# Mutating a minibinder against a Streptococcus S24 family peptidase

The target was an S24 family peptidase from Streptococcus.

Target sequence: KNEEETKINEVSEDIIQLYSYDYYDHPASAGTGQYLNDVRVERIELPVDIDADFVIPIKGDSMEPDYHDGDLVFIQTSVDLNNGVIGVFNYDGDAYIKQLVIDKEQAYLHSLNPAYKDMPITPETDFRIIGEVVDLYREG

Starting binder sequence: SEEERSEEFRSQLDEIEANVENGKNPSQISELVRRAREKLEEGDIETAETNVTFLLIFSGPASQ

Folding the sequences together gives this model.
């Protein structure tokens, strides 16, 4: 009895909250990762509220199986270095999304896809931490 | 002890910072030093240790 009228009225006011983020398409574009300083900043609206500084797309398969081409990752530009952090890094002129591995005597960028080689970080490397992946948005 | 580890990390950060202009990546190293000091002040010794470890690798040895 009390289900008939109440249920119908509850559906009529669904509102999807959208949240706006800076979006950069080219950190994953083919080794030209310095474009963050030189490209148009786009805006993207997503139905999730993530405390992040910007959003970028995953391009390619180097972080498979955990990340798929086209995934949107949320980046926080903090510089906290935790072993195993997934982040966005400049490495000798190109930007990469990789896992940072730090042990007692070496550091390197690691691809989760085993088909890719580790990328050592040394005093001679032009290396910059852009930020940490703090969340993921995948449609479907 | 954690106090002894914290003082060792501060000493290493002091040395790294004193030599930052002699190496590559001075602005990035300076920022990482600043962050490691913040973690020490917050009492997050494990994160501070990771930052110092990376800095020792990335900045190279202290001035020879």
């Amino acid at each position: 009895k009390n289900e008939e009228e109440t249920k119908i009225n509850e559906v009529s006011e669904d509102i999807i909250q959208l949240y706006s983020y800076d979006y950069y398409d080219h950190p994953a574009s083919a080794g030209t990762g310095q474009y963050l300083n030189d490209v148009r900043v786009e805006r993207i609206e997503l139905p999730v509220d993530i405390d992040a500084d910007f959003v970028i797309p995953i391009k390619g398969d180097s972080m498979e199986p955990d990340y798929h081409d086209g995934d949107l990752v949320f980046i926080q530009t903090s510089v906290d270095l935790n072993n195993g952090v997934i982040g966005v890094f400049n490495y000798d002129g190109d930007a990469y999304i990789k896992q940072l591995v730090i042990d007692k005597e070496q550091a390197y960028l690691h691809s989760l896809n085993p088909a890719y080689k580790d990328m050592p970080i040394t005093p001679e490397t032009d290396f910059r931490i852009i930020g940490e992946v703090v969340d993921l948005y995948r449609e479907g | 002890s954690e106090e002894e580890r914290s003082e060792e990390f501060r000493s290493q950060l002091d040395e790294i910072e004193a030599n930052v202009e002699n190496g590559k990546n001075p602005s990035q190293i300076s920022e990482l030093v600043r962050r490691a000091r913040e973690k020490l002040e917050e009492g997050d010794i494990e994160t501070a240790e990771t930052n110092v470890t990376f800095l020792l690798i990335f900045s190279g040895p202290a001035s020879q």

All structures and outcomes here were computed predictions, untested by experiment.

## Variant 1: Gln28Thr

Gln28, in the binder's second helix, rested against target Arg128. The Gln28Thr variant was predicted to bind more strongly and became the parent sequence.

Thr28 hydrogen-bonded to the backbone of target Phe127, as binder Asn25 now did too. Binder Lys24 traded its salt bridge with target Glu124 for a bond to that residue's backbone and contact with Asp126. The short hydroxyl side chain probably suited the exposed backbone of this target strand.

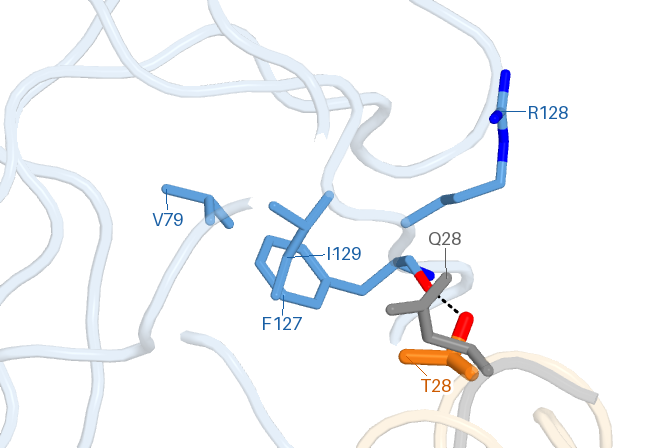
Gln28Thr, with the old side chain gray, the new one orange, and target Val79, Phe127, Arg128 and Ile129 blue. Here and below, any dashes link polar atoms that lie close in one sampled model; the text counts only contacts that most of the models share.

## Variant 2: Asn25His, Ile57Thr, Phe58Val

The binder's loop residue Asn25 bonded to the backbone of target Thr125 and Phe127. In helix 3, Ile57 lay against target Glu105, Gln106 and Ala107, and Phe58 against Ile121 and Phe127. With all three altered, the binder's predicted grip loosened greatly, and the parent was kept.

No reliable binding arrangement emerged. Shrinking two neighboring hydrophobic residues may have removed too much packing, though histidine could also have disrupted the loop's bonds.

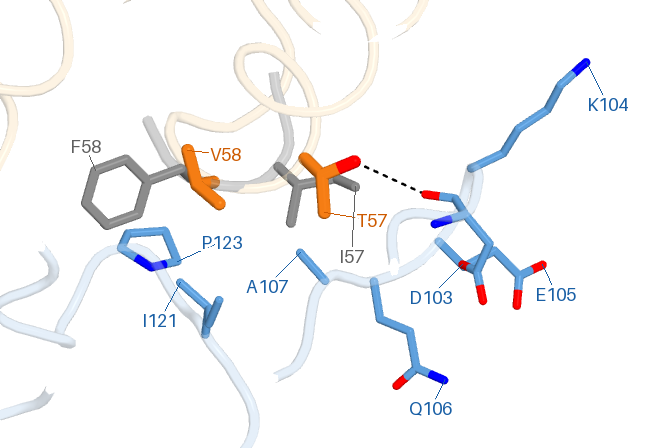
Ile57Thr and Phe58Val beside target Glu105, Gln106, Ala107 and Ile121.

## Variant 3: Asn25Ser, Arg35Asn, Phe54Arg

Binder Asn25 held the target backbone, while Arg35 in helix 2 bonded to the backbone of target Val79 and formed a salt bridge with Asp80. Phe54, in helix 3, sat among target Leu81, Ile102, Ala107, Ile121 and Phe127. Under these mutations, the modelled interface became far weaker, and none was retained.

The binder could not be placed with confidence. A charge in Phe54's hydrophobic pocket was a likely cause, although both shortened polar residues might also have lost their partners.

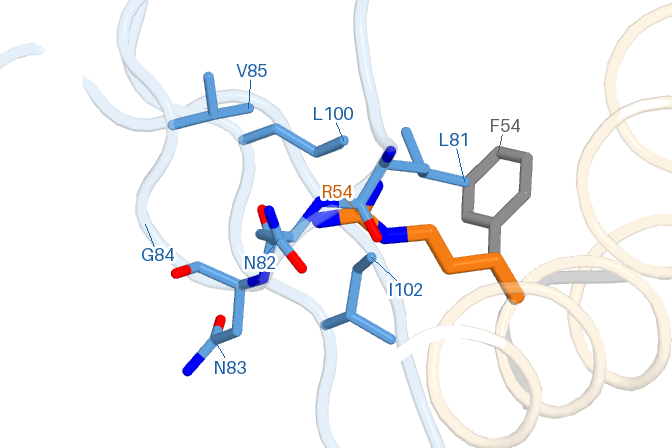
Phe54Arg overlaid on the parent's pose, near target Leu81, Leu100 and Ile102.

## Variant 4: Arg35Leu, Asn51Val, Thr53Leu

Binder Arg35 engaged target Val79 and Asp80. In helix 3, Asn51 touched target Leu81 and bonded to its backbone, and Thr53 met target Ile102 and Lys104. When all three became hydrophobic, the predicted verdict for binding was essentially no change, so the parent stayed.

Val51 still contacted target Leu81, but the leucines only grazed the target. Either the lost polar bonds contributed little, or the mutations offset one another.

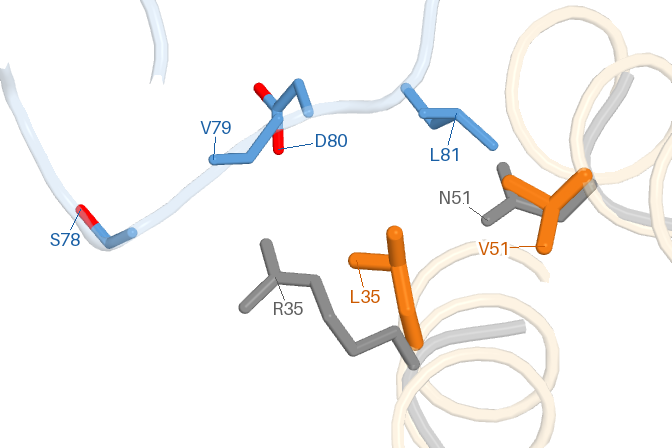
Arg35Leu and Asn51Val with target Ser78 through Leu81.

## Variant 5: Asn25Gln, Phe54Ala, Ser63Ala

Binder Asn25 bonded to target Thr125 and Phe127, Phe54 filled the hydrophobic pocket, and Ser63, in the tail, had no lasting contact. These mutations were expected to weaken the complex severely and were dropped.

There was no dependable pose to inspect. Alanine would have left the pocket largely empty, a plausible explanation, but the longer Gln25 could have shared the blame.

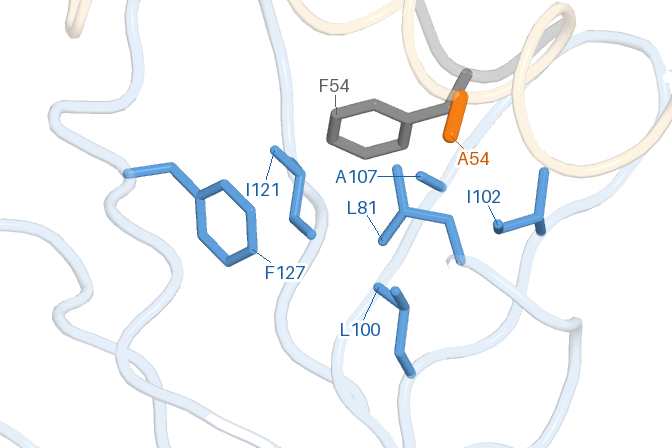
Phe54Ala among target Leu81, Ile102, Ala107, Ile121 and Phe127.

## Variant 6: Phe58Leu, Pro61Leu

Binder Phe58 leaned on target Ile121 and Phe127, while Pro61, in the tail, had no regular partner. The double variant was predicted to bind more strongly, and both mutations entered the parent sequence.

Leu58 kept the contact with target Phe127, Leu61 found no steady contact, and binder Lys24 lost its backbone bond to target Glu124. These contacts did not explain the gain. Leucine may have fitted the pocket's rim more easily, or removing proline may have relaxed the backbone after helix 3.

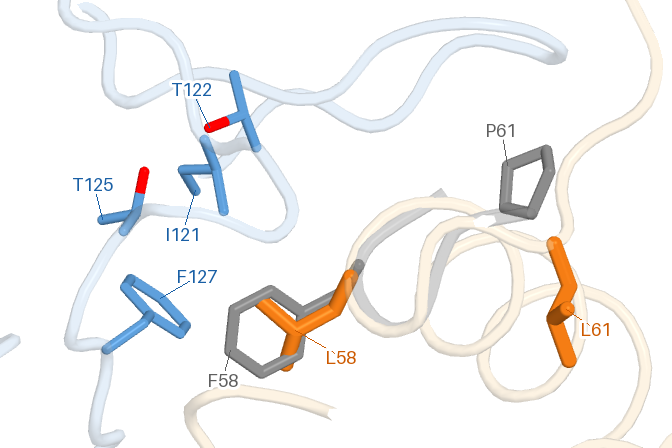
Phe58Leu and Pro61Leu with target Ile121, Thr122, Thr125 and Phe127.

## Variant 7: Arg35Gln, Ile57Val, Leu58Pro

Binder Arg35 held target Val79 and Asp80, Ile57 covered target Glu105 through Ala107, and Leu58 touched target Phe127. The binder took all three mutations, and its modelled grip was thereby loosened sharply. The parent stood.

The binder's placement became uncertain. Proline was the leading suspect, since it lacks the backbone hydrogen that helices use for bonding and could have distorted the helix carrying Phe54.

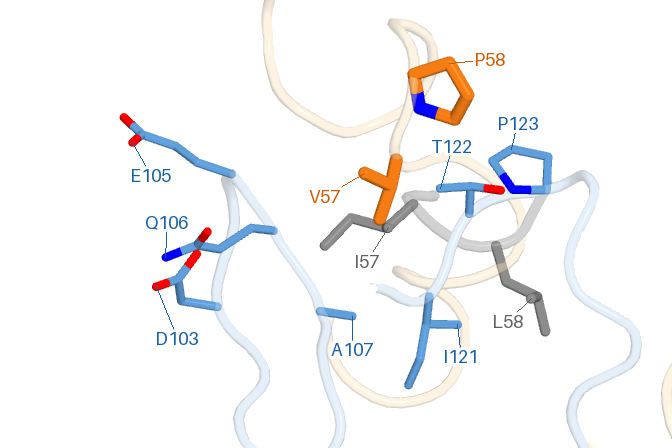
Ile57Val and Leu58Pro near target Glu105, Gln106, Ala107 and Ile121.

## Variant 8: Lys39Glu, Asn51Ser, Gln64Met

Lys39, in binder helix 2, formed a salt bridge with target Asp80. Asn51 touched target Leu81, and the binder's terminal Gln64 had no stable contact. Under these mutations, the predicted interface became neither appreciably stronger nor weaker, and the parent was retained.

Glu39 put a negative charge near target Asp80, Ser51 only brushed Leu81, and Met64 stayed unengaged. Tolerance of this charge reversal suggested a modest role for the salt bridge, perhaps because water screened it.

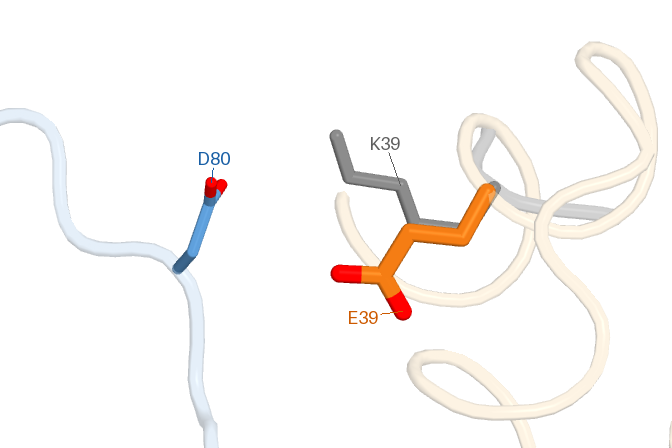
Lys39Glu beside target Asp80.

## Variant 9: Phe54Arg

Binder Phe54, surrounded by target Leu81, Ile102, Ala107, Ile121 and Phe127, was now mutated alone. With arginine introduced, the computed verdict for binding was severe impairment, and the mutation was discarded.

No trustworthy pose remained. This mutation was enough by itself to cause the kind of loss seen in variant 3, probably because nonpolar walls could not compensate for stripping water from a charged group.

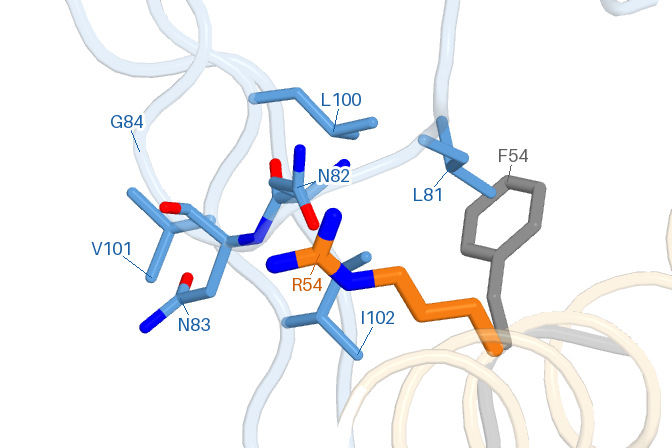
Phe54Arg superimposed on the parent's pose, with target Leu81, Leu100, Val101 and Ile102.

## Variant 10: Arg35Glu, Lys39Tyr, Phe54Leu

Binder Arg35 and Lys39 both paired with target Asp80, Arg35 also bonded to target Val79, and Phe54 occupied the pocket. The combination was expected to weaken the complex and was not carried forward.

Glu35 had no steady partner, Tyr39 hydrogen-bonded to target Asp80, and Leu54 reached only Ile102 in the pocket. Binder Leu32 also lost contact with target Leu81. Leucine seemed too small to replace the ring, though losing the salt bridges may have added to the cost.

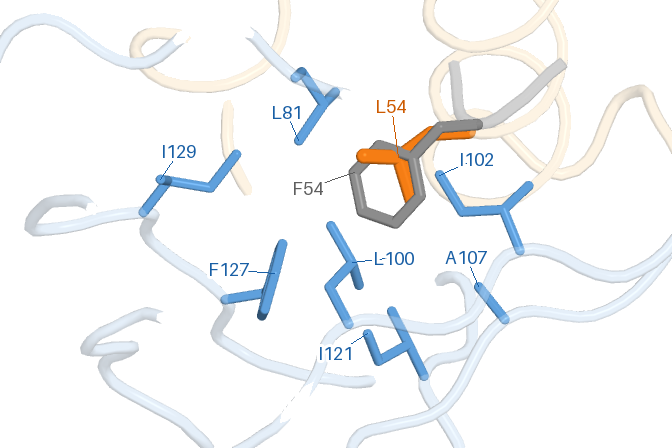
Phe54Leu among target Leu81, Ile102, Ala107, Ile121 and Phe127.

## Variant 11: Ser27Glu

Ser27, early in binder helix 2, made no persistent contact with the target. The Ser27Glu variant was predicted to bind about as strongly as the parent, which stayed in place.

Glutamate found no partner either, so this position probably lay outside the working interface.

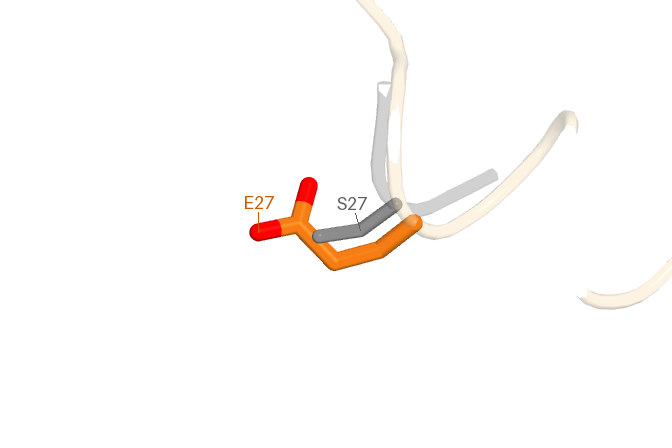
Ser27Glu, with no target residue near enough to be drawn.

## Variant 12: Thr28Val, Lys39Arg, Asn51Leu

Binder Thr28 bonded to the backbone of target Phe127, Lys39 paired with target Asp80, and Asn51 lay against target Leu81. Altering the three loosened the predicted grip, so the parent was kept.

Arg39 and Leu51 preserved their predecessors' contacts, whereas Val28 rested on target Ile129 without the hydrogen bond. Valine resembles threonine in shape but lacks its hydroxyl, making that bond a likely explanation, although the mutation was not tested alone.

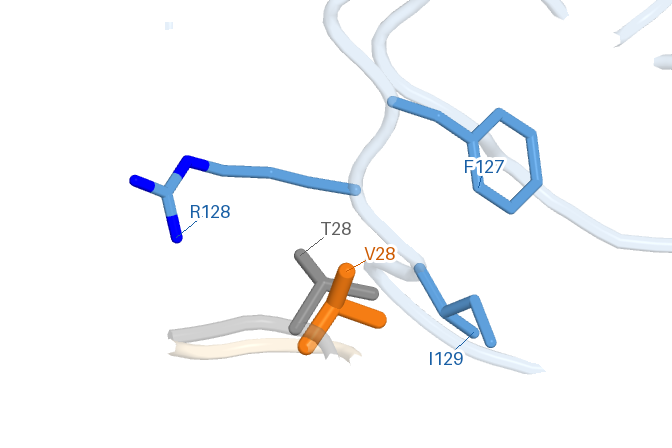
Thr28Val beside target Phe127, Arg128 and Ile129.

## Variant 13: Lys24Arg, Leu58Lys

The binder's loop residue Lys24 lay along target Glu124, Thr125 and Asp126, and Leu58 met target Phe127. Under these mutations, the computed interface became weaker, and neither was adopted.

Arg24 bonded to the backbone of target Glu124 and formed a salt bridge with Asp126, while Lys58 bonded to the backbone of target Thr122, Pro123 and Thr125. However, binder Asn25 switched from target Thr125 to Asp126, and Thr28 lost its bond to target Phe127. The new polar contacts apparently did not repay those losses and the cost of partly burying lysine.

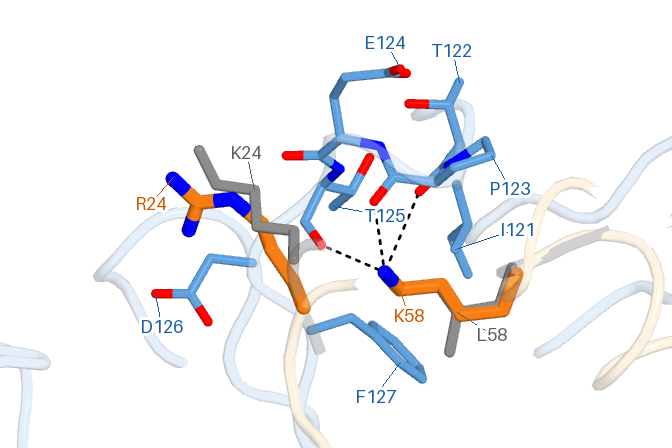
Leu58Lys and Lys24Arg along target Ile121 through Phe127.

## Variant 14: Lys24Leu, Arg35Phe, Leu58Val

Binder Lys24 contacted target Glu124 through Asp126, Arg35 held target Val79 and Asp80, and Leu58 touched target Phe127. With these replacements, the predicted verdict for binding was major impairment, and the parent remained.

Leu24 retained only target Glu124, Phe35 lay against Asp80 without polar bonds, and Val58 skimmed Ile121 and Pro123. Binder Lys39 also lost its salt bridge. Eroding several parts of the interface at once probably accounted for the size of the drop.

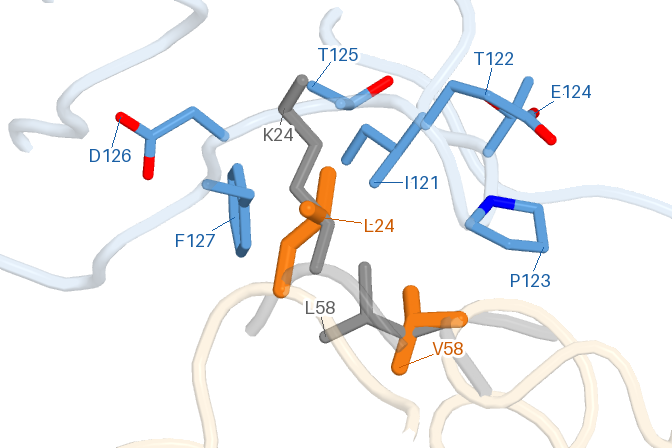
Lys24Leu and Leu58Val along target Ile121 through Phe127.

## Variant 15: Leu32Gly

Leu32, in binder helix 2, nestled against target Leu81 and Ile129. Leu32Gly was expected to leave the strength of the complex roughly unchanged, and the parent kept its leucine.

Glycine made no steady contact. Since the whole side chain could go with little effect, its packing was probably secondary.

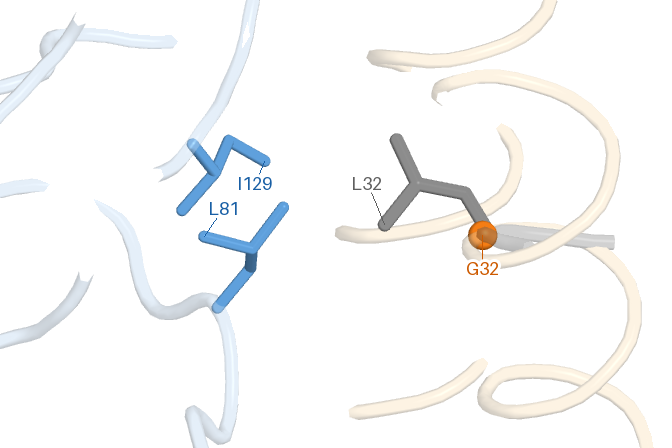
Leu32Gly with target Leu81 and Ile129.

## Variant 16: Asn25Lys, Leu32Met, Asn51Asp

Binder Asn25 bonded to the backbone of target Thr125 and Phe127, Leu32 touched target Leu81 and Ile129, and Asn51 also met Leu81. This variant was predicted to bind far less strongly and was set aside.

Lys25 kept the bond to target Thr125 but merely rested on Phe127. Binder Thr28 lost its Phe127 bond too, and Lys24 lost contact with target Glu124 and Asp126. Met32 disengaged, and Asp51 hardly reached target Leu81. Disruption of the backbone bonds seemed the likeliest cause, possibly compounded by an acid beside that leucine.

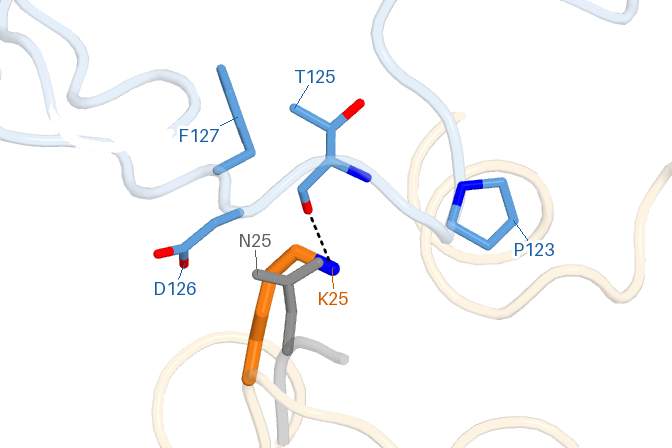
Asn25Lys near target Pro123, Thr125, Asp126 and Phe127.

## Variant 17: Arg35Lys, Thr47Ile, Asn51Thr

Binder Arg35 engaged target Val79 and Asp80. In helix 3, Thr47 grazed target Leu81 and Asn82, and Asn51 rested on Leu81. The binder was altered at all three sites, and its predicted grip tightened, making this the parent sequence.

Lys35 kept the backbone bond to target Val79 without the salt bridge, and Ile47 settled against target Asp80. Thr51 only brushed target Leu81, which binder Thr50 now contacted. Closer packing along this target loop may have helped, but no single mutation could be credited.

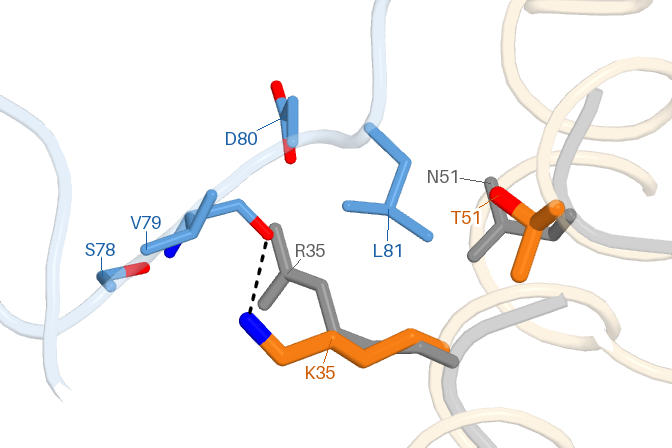
Arg35Lys and Asn51Thr with target Ser78 through Leu81.

## Variant 18: Lys39Arg, Leu58Met

Binder Lys39 paired with target Asp80, and in this parent Leu58 lightly touched target Ile121, Thr122, Pro123 and Phe127. Under the two mutations, the modelled interface became weaker, and both were dropped.

Arg39 kept the salt bridge and added packing against Asp80, while Met58 contacted target Phe127. Binder Thr50, however, lost target Leu81. The longer side chains may have shifted helix 3, though the contacts gave no clear explanation.

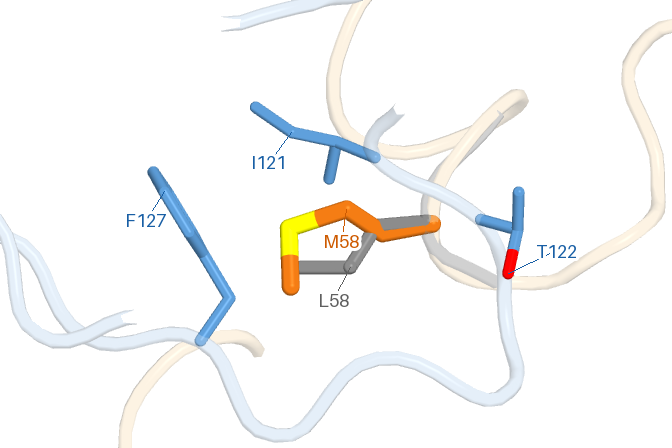
Leu58Met beside target Ile121, Thr122 and Phe127.

## Variant 19: Lys35Gln, Leu58Lys

Binder Lys35 bonded to the backbone of target Val79, and Leu58 sat loosely by target Ile121 and Phe127. When both mutations were introduced, the predicted verdict for binding was impairment, leaving the parent unchanged.

Gln35 scarcely reached Val79. Lys58 again bonded to the backbone of target Thr122, Pro123 and Thr125, and binder Asn25 again swapped Thr125 for Asp126. Binder Thr50 also lost target Leu81. The resemblance to variant 13 suggested that Lys58 competed with Asn25 for the same target loop.

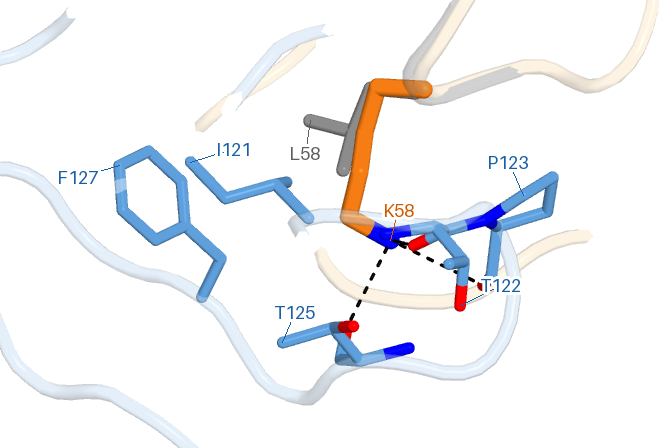
Leu58Lys near target Ile121, Thr122, Pro123, Thr125 and Phe127.

## The final design and what the target wanted

Variant 17 was the best design overall, carrying Gln28Thr, Arg35Lys, Thr47Ile, Asn51Thr, Phe58Leu and Pro61Leu. It was predicted to bind far better than the starting binder, with a confidently modelled interface.

Final binder sequence: SEEERSEEFRSQLDEIEANVENGKNPSTISELVRKAREKLEEGDIEIAETTVTFLLILSGLASQ

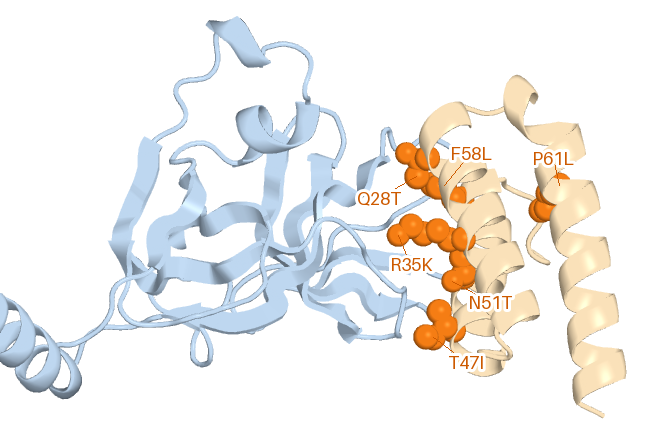
The final complex, with the target pale blue, the binder pale orange, and side chains that differ from the start as orange spheres.

Above all, the predictions favored a large aromatic side chain at binder position 54, where phenylalanine spanned target Leu81, Ile102, Ala107, Ile121 and Phe127. Beside it, they favored hydrophobic Ile57 and Leu58, although those positions were only changed in combinations. They also favored short polar side chains, Asn25 and Thr28, hydrogen-bonding to the target backbone around Thr125 and Phe127.

Along target Val79 through Asn82, the preferred binder combination was Lys35, Ile47 and Thr51, with Lys39 retained. Individual salt bridges to target Asp80 appeared dispensable, and binder positions 27 and 32 each tolerated a drastic substitution.

The predictions argued most directly against arginine at binder position 54. Variants also fared worse whenever their mutations included a smaller residue at 54 or 57, a replacement for Asn25, valine at 28, arginine at 39, or proline, valine, lysine or methionine at 58. Extra polar contacts were not favored when they came at the expense of the backbone bonds made by Asn25 and Thr28.